The target was a U-box domain-containing protein from Adineta steineri.

Target sequence: MENFKSLTCPITLARFIEPVIGSDCHTYERSAIVEWLQKHQTSPMTCQLMSIDSLRPNLAIKNLIDEISEITKTHQNSIPTDITPQIISDRPPPIPPRQSSKSINLDFR

Starting nanobody, numbered sequentially along the chain: QVQLQESGGGLVQPGGSLRLSCAASGFTVSDSLISWVRQAPGEGREWVSYIGYDVDTPYYADSVKGRFTIARDNVKNTLYLLMDSLKSDDTAVYYCARPEPRSSRSRGGFLSHVWGQGTQVTVSS

Computed backbone of the complex, before any changes:
Amino acid sequence: MENFKSLTCPITLARFIEPVIGSDCHTYERSAIVEWLQKHQTSPMTCQLMSIDSLRPNLAIKNLIDEISEITKTHQNSIPTDITPQIISDRPPPIPPRQSSKSINLDFR
Amino acid sequence: QVQLQESGGGLVQPGGSLRLSCAASGFTVSDSLISWVRQAPGEGREWVSYIGYDVDTPYYADSVKGRFTIARDNVKNTLYLLMDSLKSDDTAVYYCARPEPRSSRSRGGFLSHVWGQGTQVTVSS
Repeated sequence: MENFKSLTCPITLARFIEPVIGSDCHTYERSAIVEWLQKHQTSPMTCQLMSIDSLRPNLAIKNLIDEISEITKTHQNSIPTDITPQIISDRPPPIPPRQSSKSINLDFR
Repeated sequence: QVQLQESGGGLVQPGGSLRLSCAASGFTVSDSLISWVRQAPGEGREWVSYIGYDVDTPYYADSVKGRFTIARDNVKNTLYLLMDSLKSDDTAVYYCARPEPRSSRSRGGFLSHVWGQGTQVTVSS
């Protein structure tokens, strides 16, 4: 699976979840740049002063990430929407004997 | 002088567990945002997790949420990735990385990182 740099936060290297653009014209993951600015008060890219108040949502990138997420979810459509799968084996859930009757005639006689 | 060294990888069966370590030297782990990143053969790099600076707020990729846990040990100056319920898609080289604090100026448009050597995790059925 290919990860594009333009969809990746330069601080965390994570694909954006909540992209924000700073006064330095760079886009960051919101949680990461907020924590960075609380400690450093400067852009990680330019070293010039930058404030948390200057951060604005980057809706273009957010929409793109959401669109890619929809494509990926459609590609993996075998499980209902439970966002917290704990143990996902590499196989689809088995289809239990849904025939509701004894569909297997294993009584050899 | 700043270095990261991963360890704890290995071969494990599906459903198994591993604990990865990222030992830091030349800086304090609580003073930097450190990420776990993995790379499967022939794939690009995939972010796995990071933990915030002073507040131990963890963040996870959707593909590992609920199965992996990141933890920081400030006494040992080490970051951990506890991996449970491993599956074949988790097979990769795992790296830790931190932003390089360039005081004199990043050159427009990129932020360099210090990377460890990586540790191999193989989940084989």

All structures and changes in binding described here were predicted by computer, and none was measured at the bench.

## Position 113 in CDR3

The first variant changed H to L at position 113. The histidine hydrogen-bonded to the backbone of target P10 and I11 and lay against target L13. The variant was predicted to bind more weakly, so the starting nanobody remained the working design. No reliable binding geometry emerged, but a leucine side chain cannot form hydrogen bonds, which probably explained the loss.

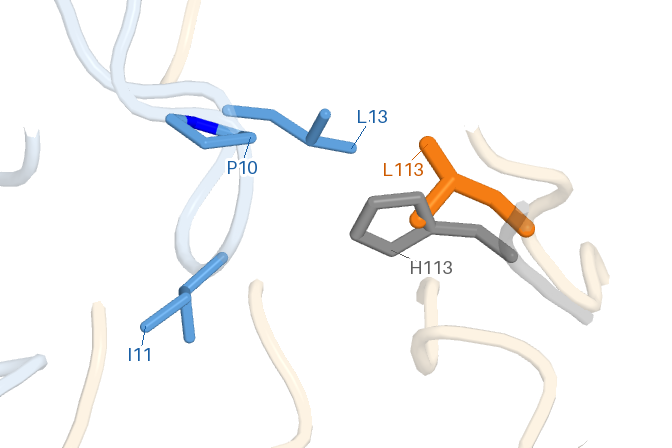
H to L at position 113 near target P10, I11 and L13, with the old side chain gray, the new one orange and target residues blue. The close-ups each come from a single predicted structure, whose polar contacts are dashed; the text goes by what most predictions agree on, which may be fewer bonds.

## Position 50 in CDR2

Next came Y to S at position 50, where the tyrosine rested on target T12. The predicted loss was large, and tyrosine stayed. The nanobody could not be placed with confidence; serine was presumably too small to replace the ring's packing surface.

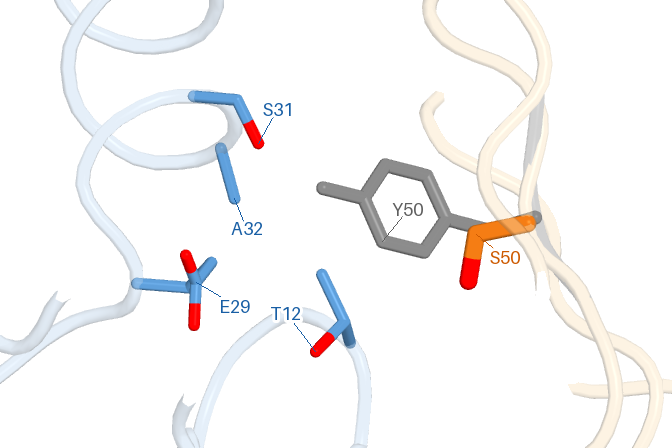
Y to S at position 50, with target T12, E29, S31 and A32.

## Position 109 in CDR3

G to A at position 109 altered a residue that only grazed target M45. This substitution was expected to enhance affinity and entered the working design. The nanobody shifted on the target, yet alanine touched M45 just as lightly, so its contacts did not explain the gain. The methyl group may have favored a useful loop conformation.

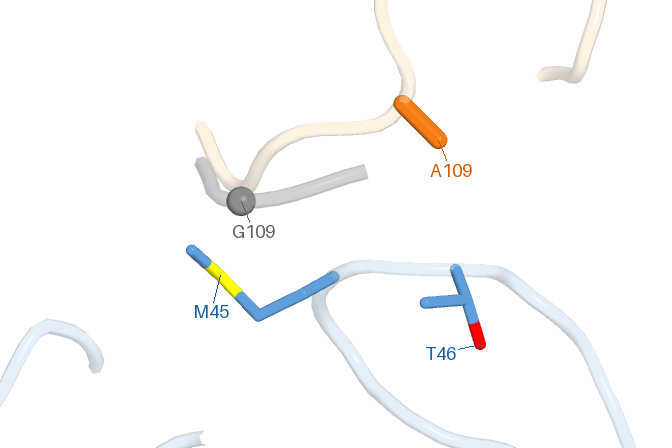
G to A at position 109, with target M45 and T46.

## Position 35 in CDR1

The substitution S to T at position 35 replaced a serine that hydrogen-bonded to the backbone of target T12. The variant was predicted to bind much more weakly and was set aside. It gave no trustworthy complex to inspect. Threonine keeps the hydroxyl but adds a methyl group, which may have been hard to accommodate in this particular working design.

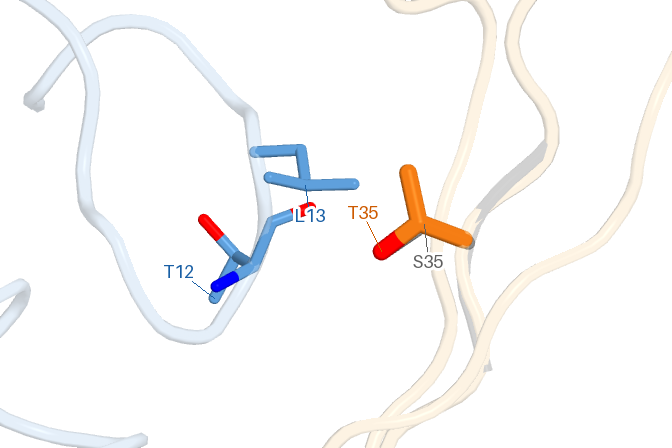
S to T at position 35, with target T12 and L13.

## Position 53 in CDR2

This variant carried Y to A at position 53. The tyrosine lay against E35 and K39 on a target helix and made a backbone hydrogen bond to E35. The result was a predicted gain, and alanine was carried forward. The hydrogen bond survived, while the ring's packing disappeared and the nanobody moved. A smaller side chain perhaps let CDR2 settle more comfortably against the helix.

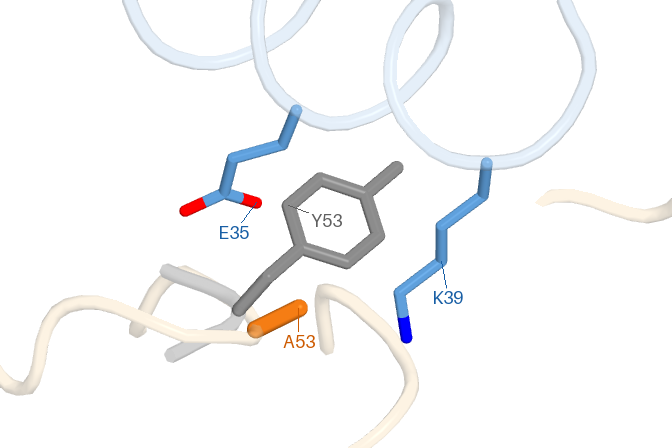
Y to A at position 53, with target E35 and K39.

## Position 102 in CDR3

R to Y at position 102 replaced an arginine in marginal contact with target C47. Predicted binding was essentially unchanged, and the working design kept arginine. In a shifted complex, tyrosine did pack against C47, but that extra contact apparently offered no net benefit.

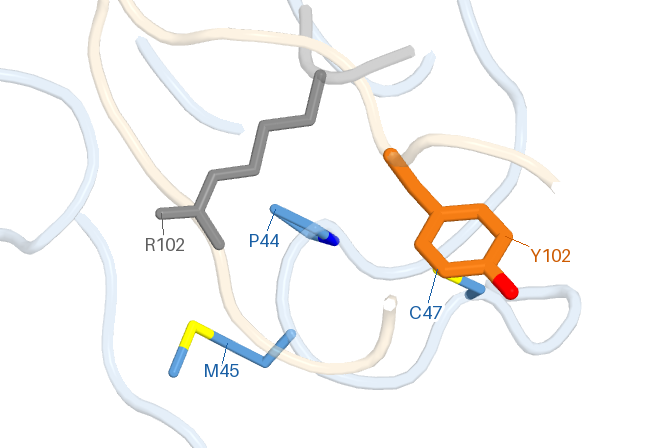
R to Y at position 102, with target P44, M45 and C47.

## Position 110 in CDR3

The next substitution was F to G at position 110, where phenylalanine only brushed target M45. The variant was predicted to bind more tightly and became the working design. The nanobody shifted, with glycine still at the fringe of M45, so direct contacts offered no explanation. The ring had done little at the interface, and glycine's backbone freedom may have helped seat the neighboring binder residue L111.

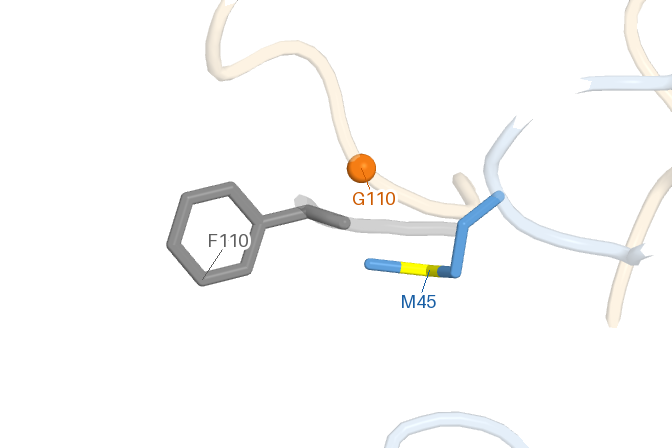
F to G at position 110, with target M45.

## Positions 105 and 111 in CDR3

Two substitutions came together: R to F at position 105 and L to K at position 111. The arginine skimmed target T46 and C47, while the leucine nestled against target I11 and P44. The pair was expected to reduce affinity sharply, and neither was kept. No dependable arrangement was found for the complex. A charged lysine on that hydrophobic patch was a plausible cause, although the two effects could not be separated.

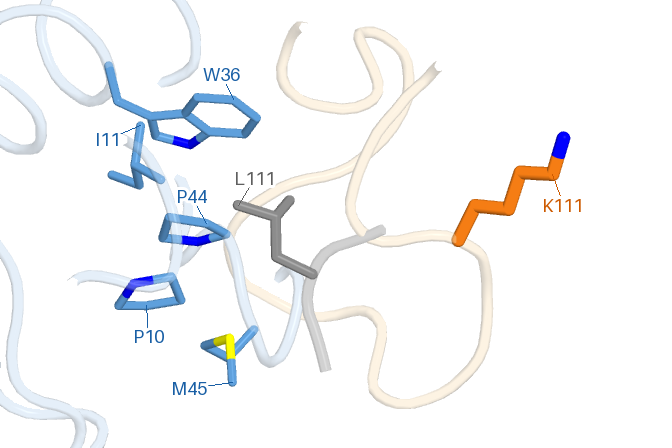
L to K at position 111, with target P10, I11, W36, P44 and M45.

## Position 111 alone

L to P at position 111 changed only the leucine that contacted target I11 and P44. A large predicted loss followed, so leucine was retained. In the shifted complex, proline lay against target P10 and P44 but no longer packed against I11. Being nonpolar was apparently not enough: proline lacks leucine's reach, and its constrained backbone may also have distorted the loop.

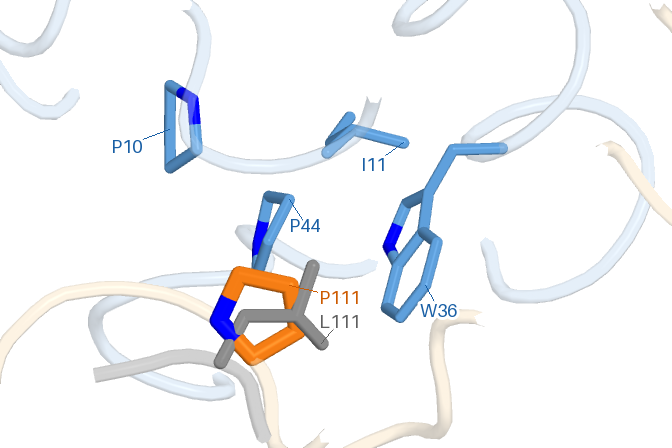
L to P at position 111, with target P10, I11, W36 and P44.

## Position 52 in CDR2

G to S at position 52 added a small polar side chain where glycine scarcely reached target E35. The variant was predicted to bind about as tightly as the working design and was not adopted. Although the nanobody moved, serine also made only glancing contact with E35, suggesting that its hydroxyl was tolerated but found no useful partner.

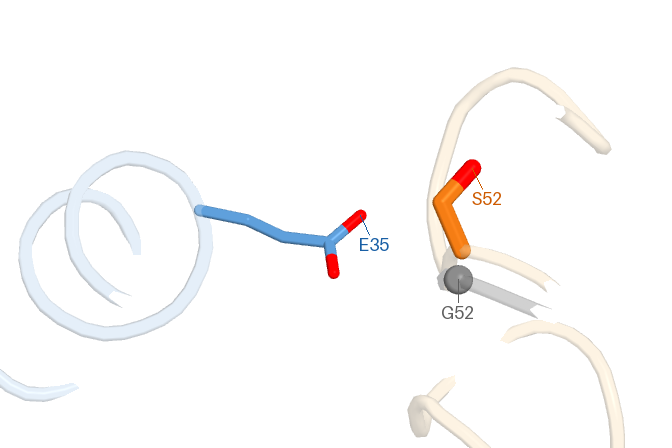
G to S at position 52, with target E35.

## Position 50 revisited

Y to A at position 50 removed a ring that by now covered both T12 and A14 of the target. This was expected to reduce affinity greatly, and tyrosine stayed. The variant's placement was too uncertain to interpret. With both serine and alanine faring badly, the missing ring seemed to matter more than the polarity of its replacement.

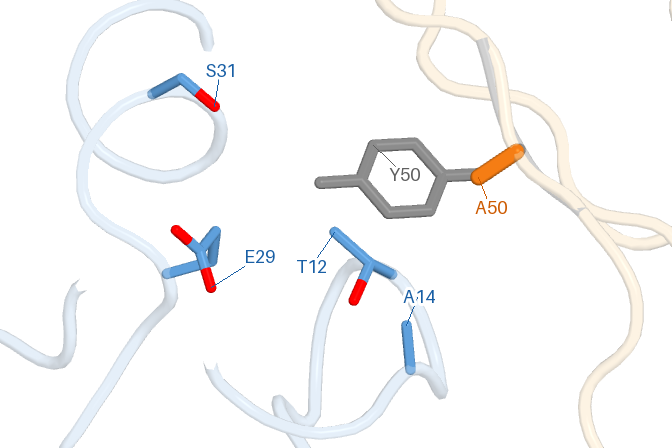
Y to A at position 50, with target T12, A14, E29 and S31.

## Position 113 revisited

With H to V at position 113, the residue replaced was again the histidine that hydrogen-bonded to the backbone of target P10 and I11 and touched target L13. The variant was predicted to bind far more weakly and was dropped. The nanobody shifted, and valine made no persistent contact with the target. As with leucine, the likely problem was that exposed target backbone lost its polar partner.

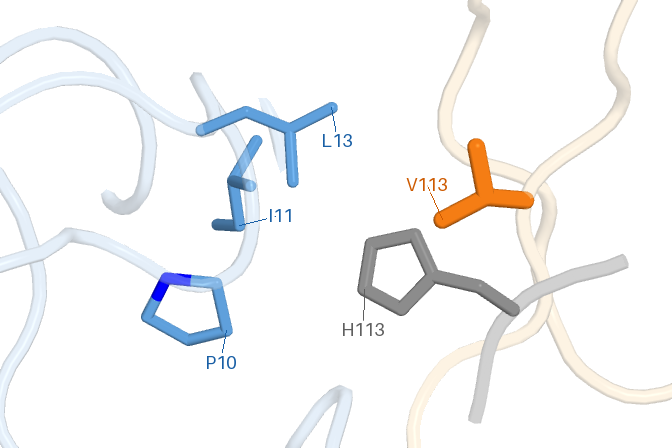
H to V at position 113, with target P10, I11 and L13.

## Position 58 in CDR2

P to K at position 58 replaced a proline resting against target P96, in a proline-rich stretch distant in sequence from the main site. There was no appreciable predicted change, and proline remained. Lysine found no stable contact in the shifted complex, which suggested that the contact with P96 had contributed little.

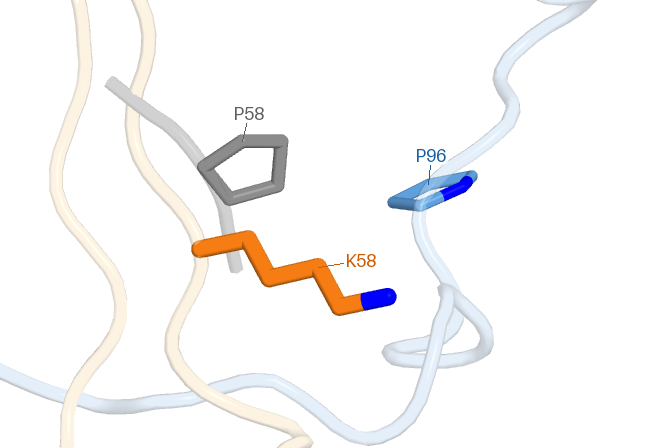
P to K at position 58, with target P96.

## Positions 35 and 54 in CDR1 and CDR2

This variant combined S to T at position 35 with D to T at position 54. The serine hydrogen-bonded to the backbone of target T12, and the aspartate made a backbone hydrogen bond to target E35. Together the substitutions gave a predicted gain, and both joined the working design.

Each threonine preserved the existing hydrogen bond and added packing against the same target residue. The nanobody also shifted, and its framework R45 gained a backbone hydrogen bond to target N3. Removing a negative charge beside target E35 may have eased repulsion, but the substitution at position 54 was never tested alone. Threonine at position 35 had earlier brought a large predicted loss, so its effect seemed to depend on context, whether the partner substitution or those adopted in between at positions 53 and 110.

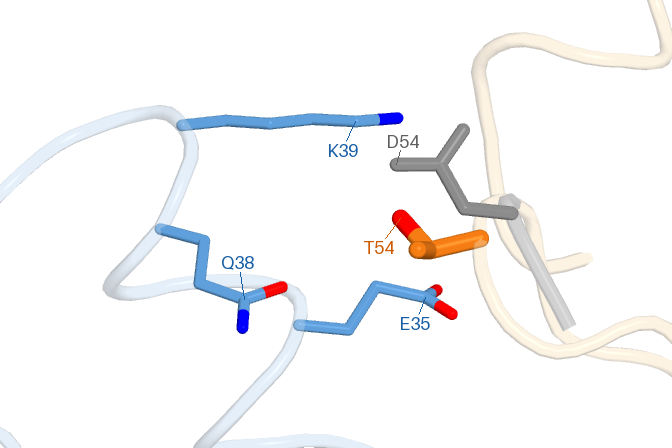
D to T at position 54, with target E35, Q38 and K39.

## Position 56 in CDR2

D to G at position 56 removed an aspartate that had no consistent contact with the target. Expected affinity stayed about level, and the working design was unchanged. Glycine made no lasting contact either. As the nanobody shifted, its T35 stopped packing against target T12, and its R45 and T54 lost their backbone hydrogen bonds to target N3 and E35. Those interactions were therefore perhaps not decisive.

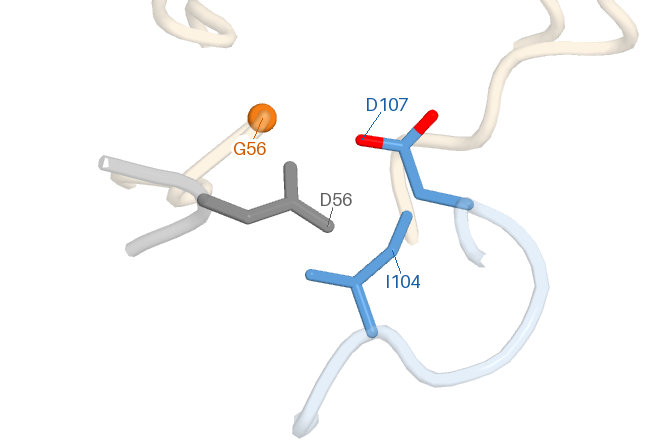
D to G at position 56, with target I104 and D107.

## Methionine at position 50

Y to M at position 50 put a long, flexible side chain in place of the ring lying on target T12 and A14. The predicted loss was large, and the substitution was rejected. The nanobody adopted a different binding arrangement, with methionine against target S31 and A32 instead. Hydrophobic bulk alone apparently could not stand in for tyrosine's flat, rigid shape.

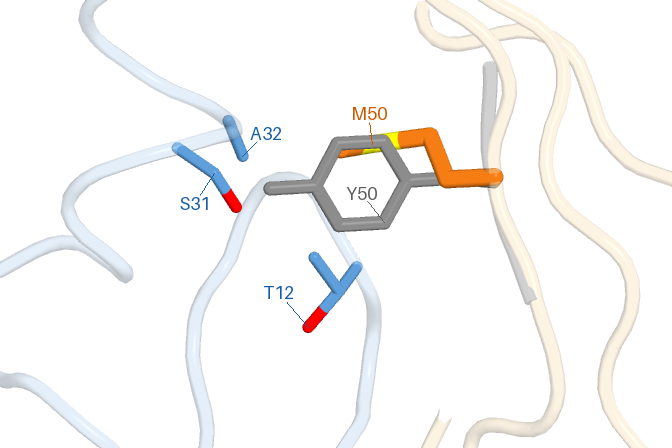
Y to M at position 50, with target T12, S31 and A32.

## The best design and what the target favors

The best design carried S to T at position 35, Y to A at position 53, D to T at position 54, G to A at position 109 and F to G at position 110. It was predicted to bind much more tightly than the starting nanobody, and its interface was modelled with confidence.

Final sequence: QVQLQESGGGLVQPGGSLRLSCAASGFTVSDSLITWVRQAPGEGREWVSYIGATVDTPYYADSVKGRFTIARDNVKNTLYLLMDSLKSDDTAVYYCARPEPRSSRSRGAGLSHVWGQGTQVTVSS

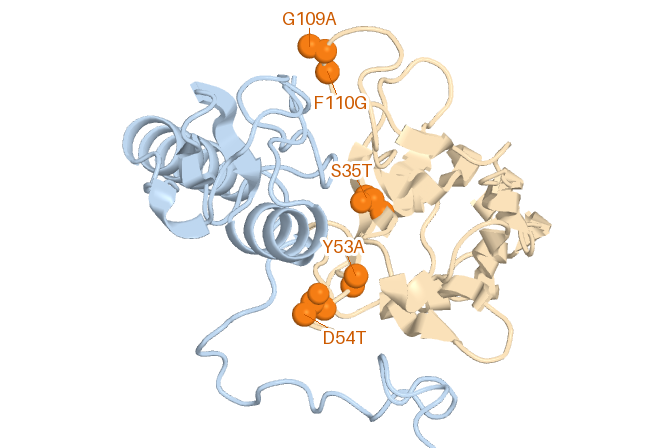
The final complex, with the target pale blue, the binder pale orange and side chains that differ from the start as orange spheres.

The predictions favored a binder that gripped the target loop from P10 to A14, with three tested positions carrying the interface. Position 50 preferred tyrosine over target T12 and A14, although no other aromatic residue was tried. Position 111 preferred a hydrophobic side chain with leucine's reach, bridging target I11 and P44. Position 113 preferred histidine, which could hydrogen-bond to the loop's backbone. Binder L33, V37, W47, P99 and W115 added packing around this loop but were never varied.

Against the target helix bearing E35, the predictions favored small, neutral side chains: alanine at binder position 53 and, as part of a pair with T35, threonine at position 54. In CDR3 they favored alanine at 109 and glycine at 110, possibly for loop shape. They argued against small or flexible replacements at 50, aliphatic residues at 113, and proline or probably a charge at 111. At position 35, both hydroxyl-bearing residues could hydrogen-bond to target T12, but threonine was favored only in the company of other substitutions.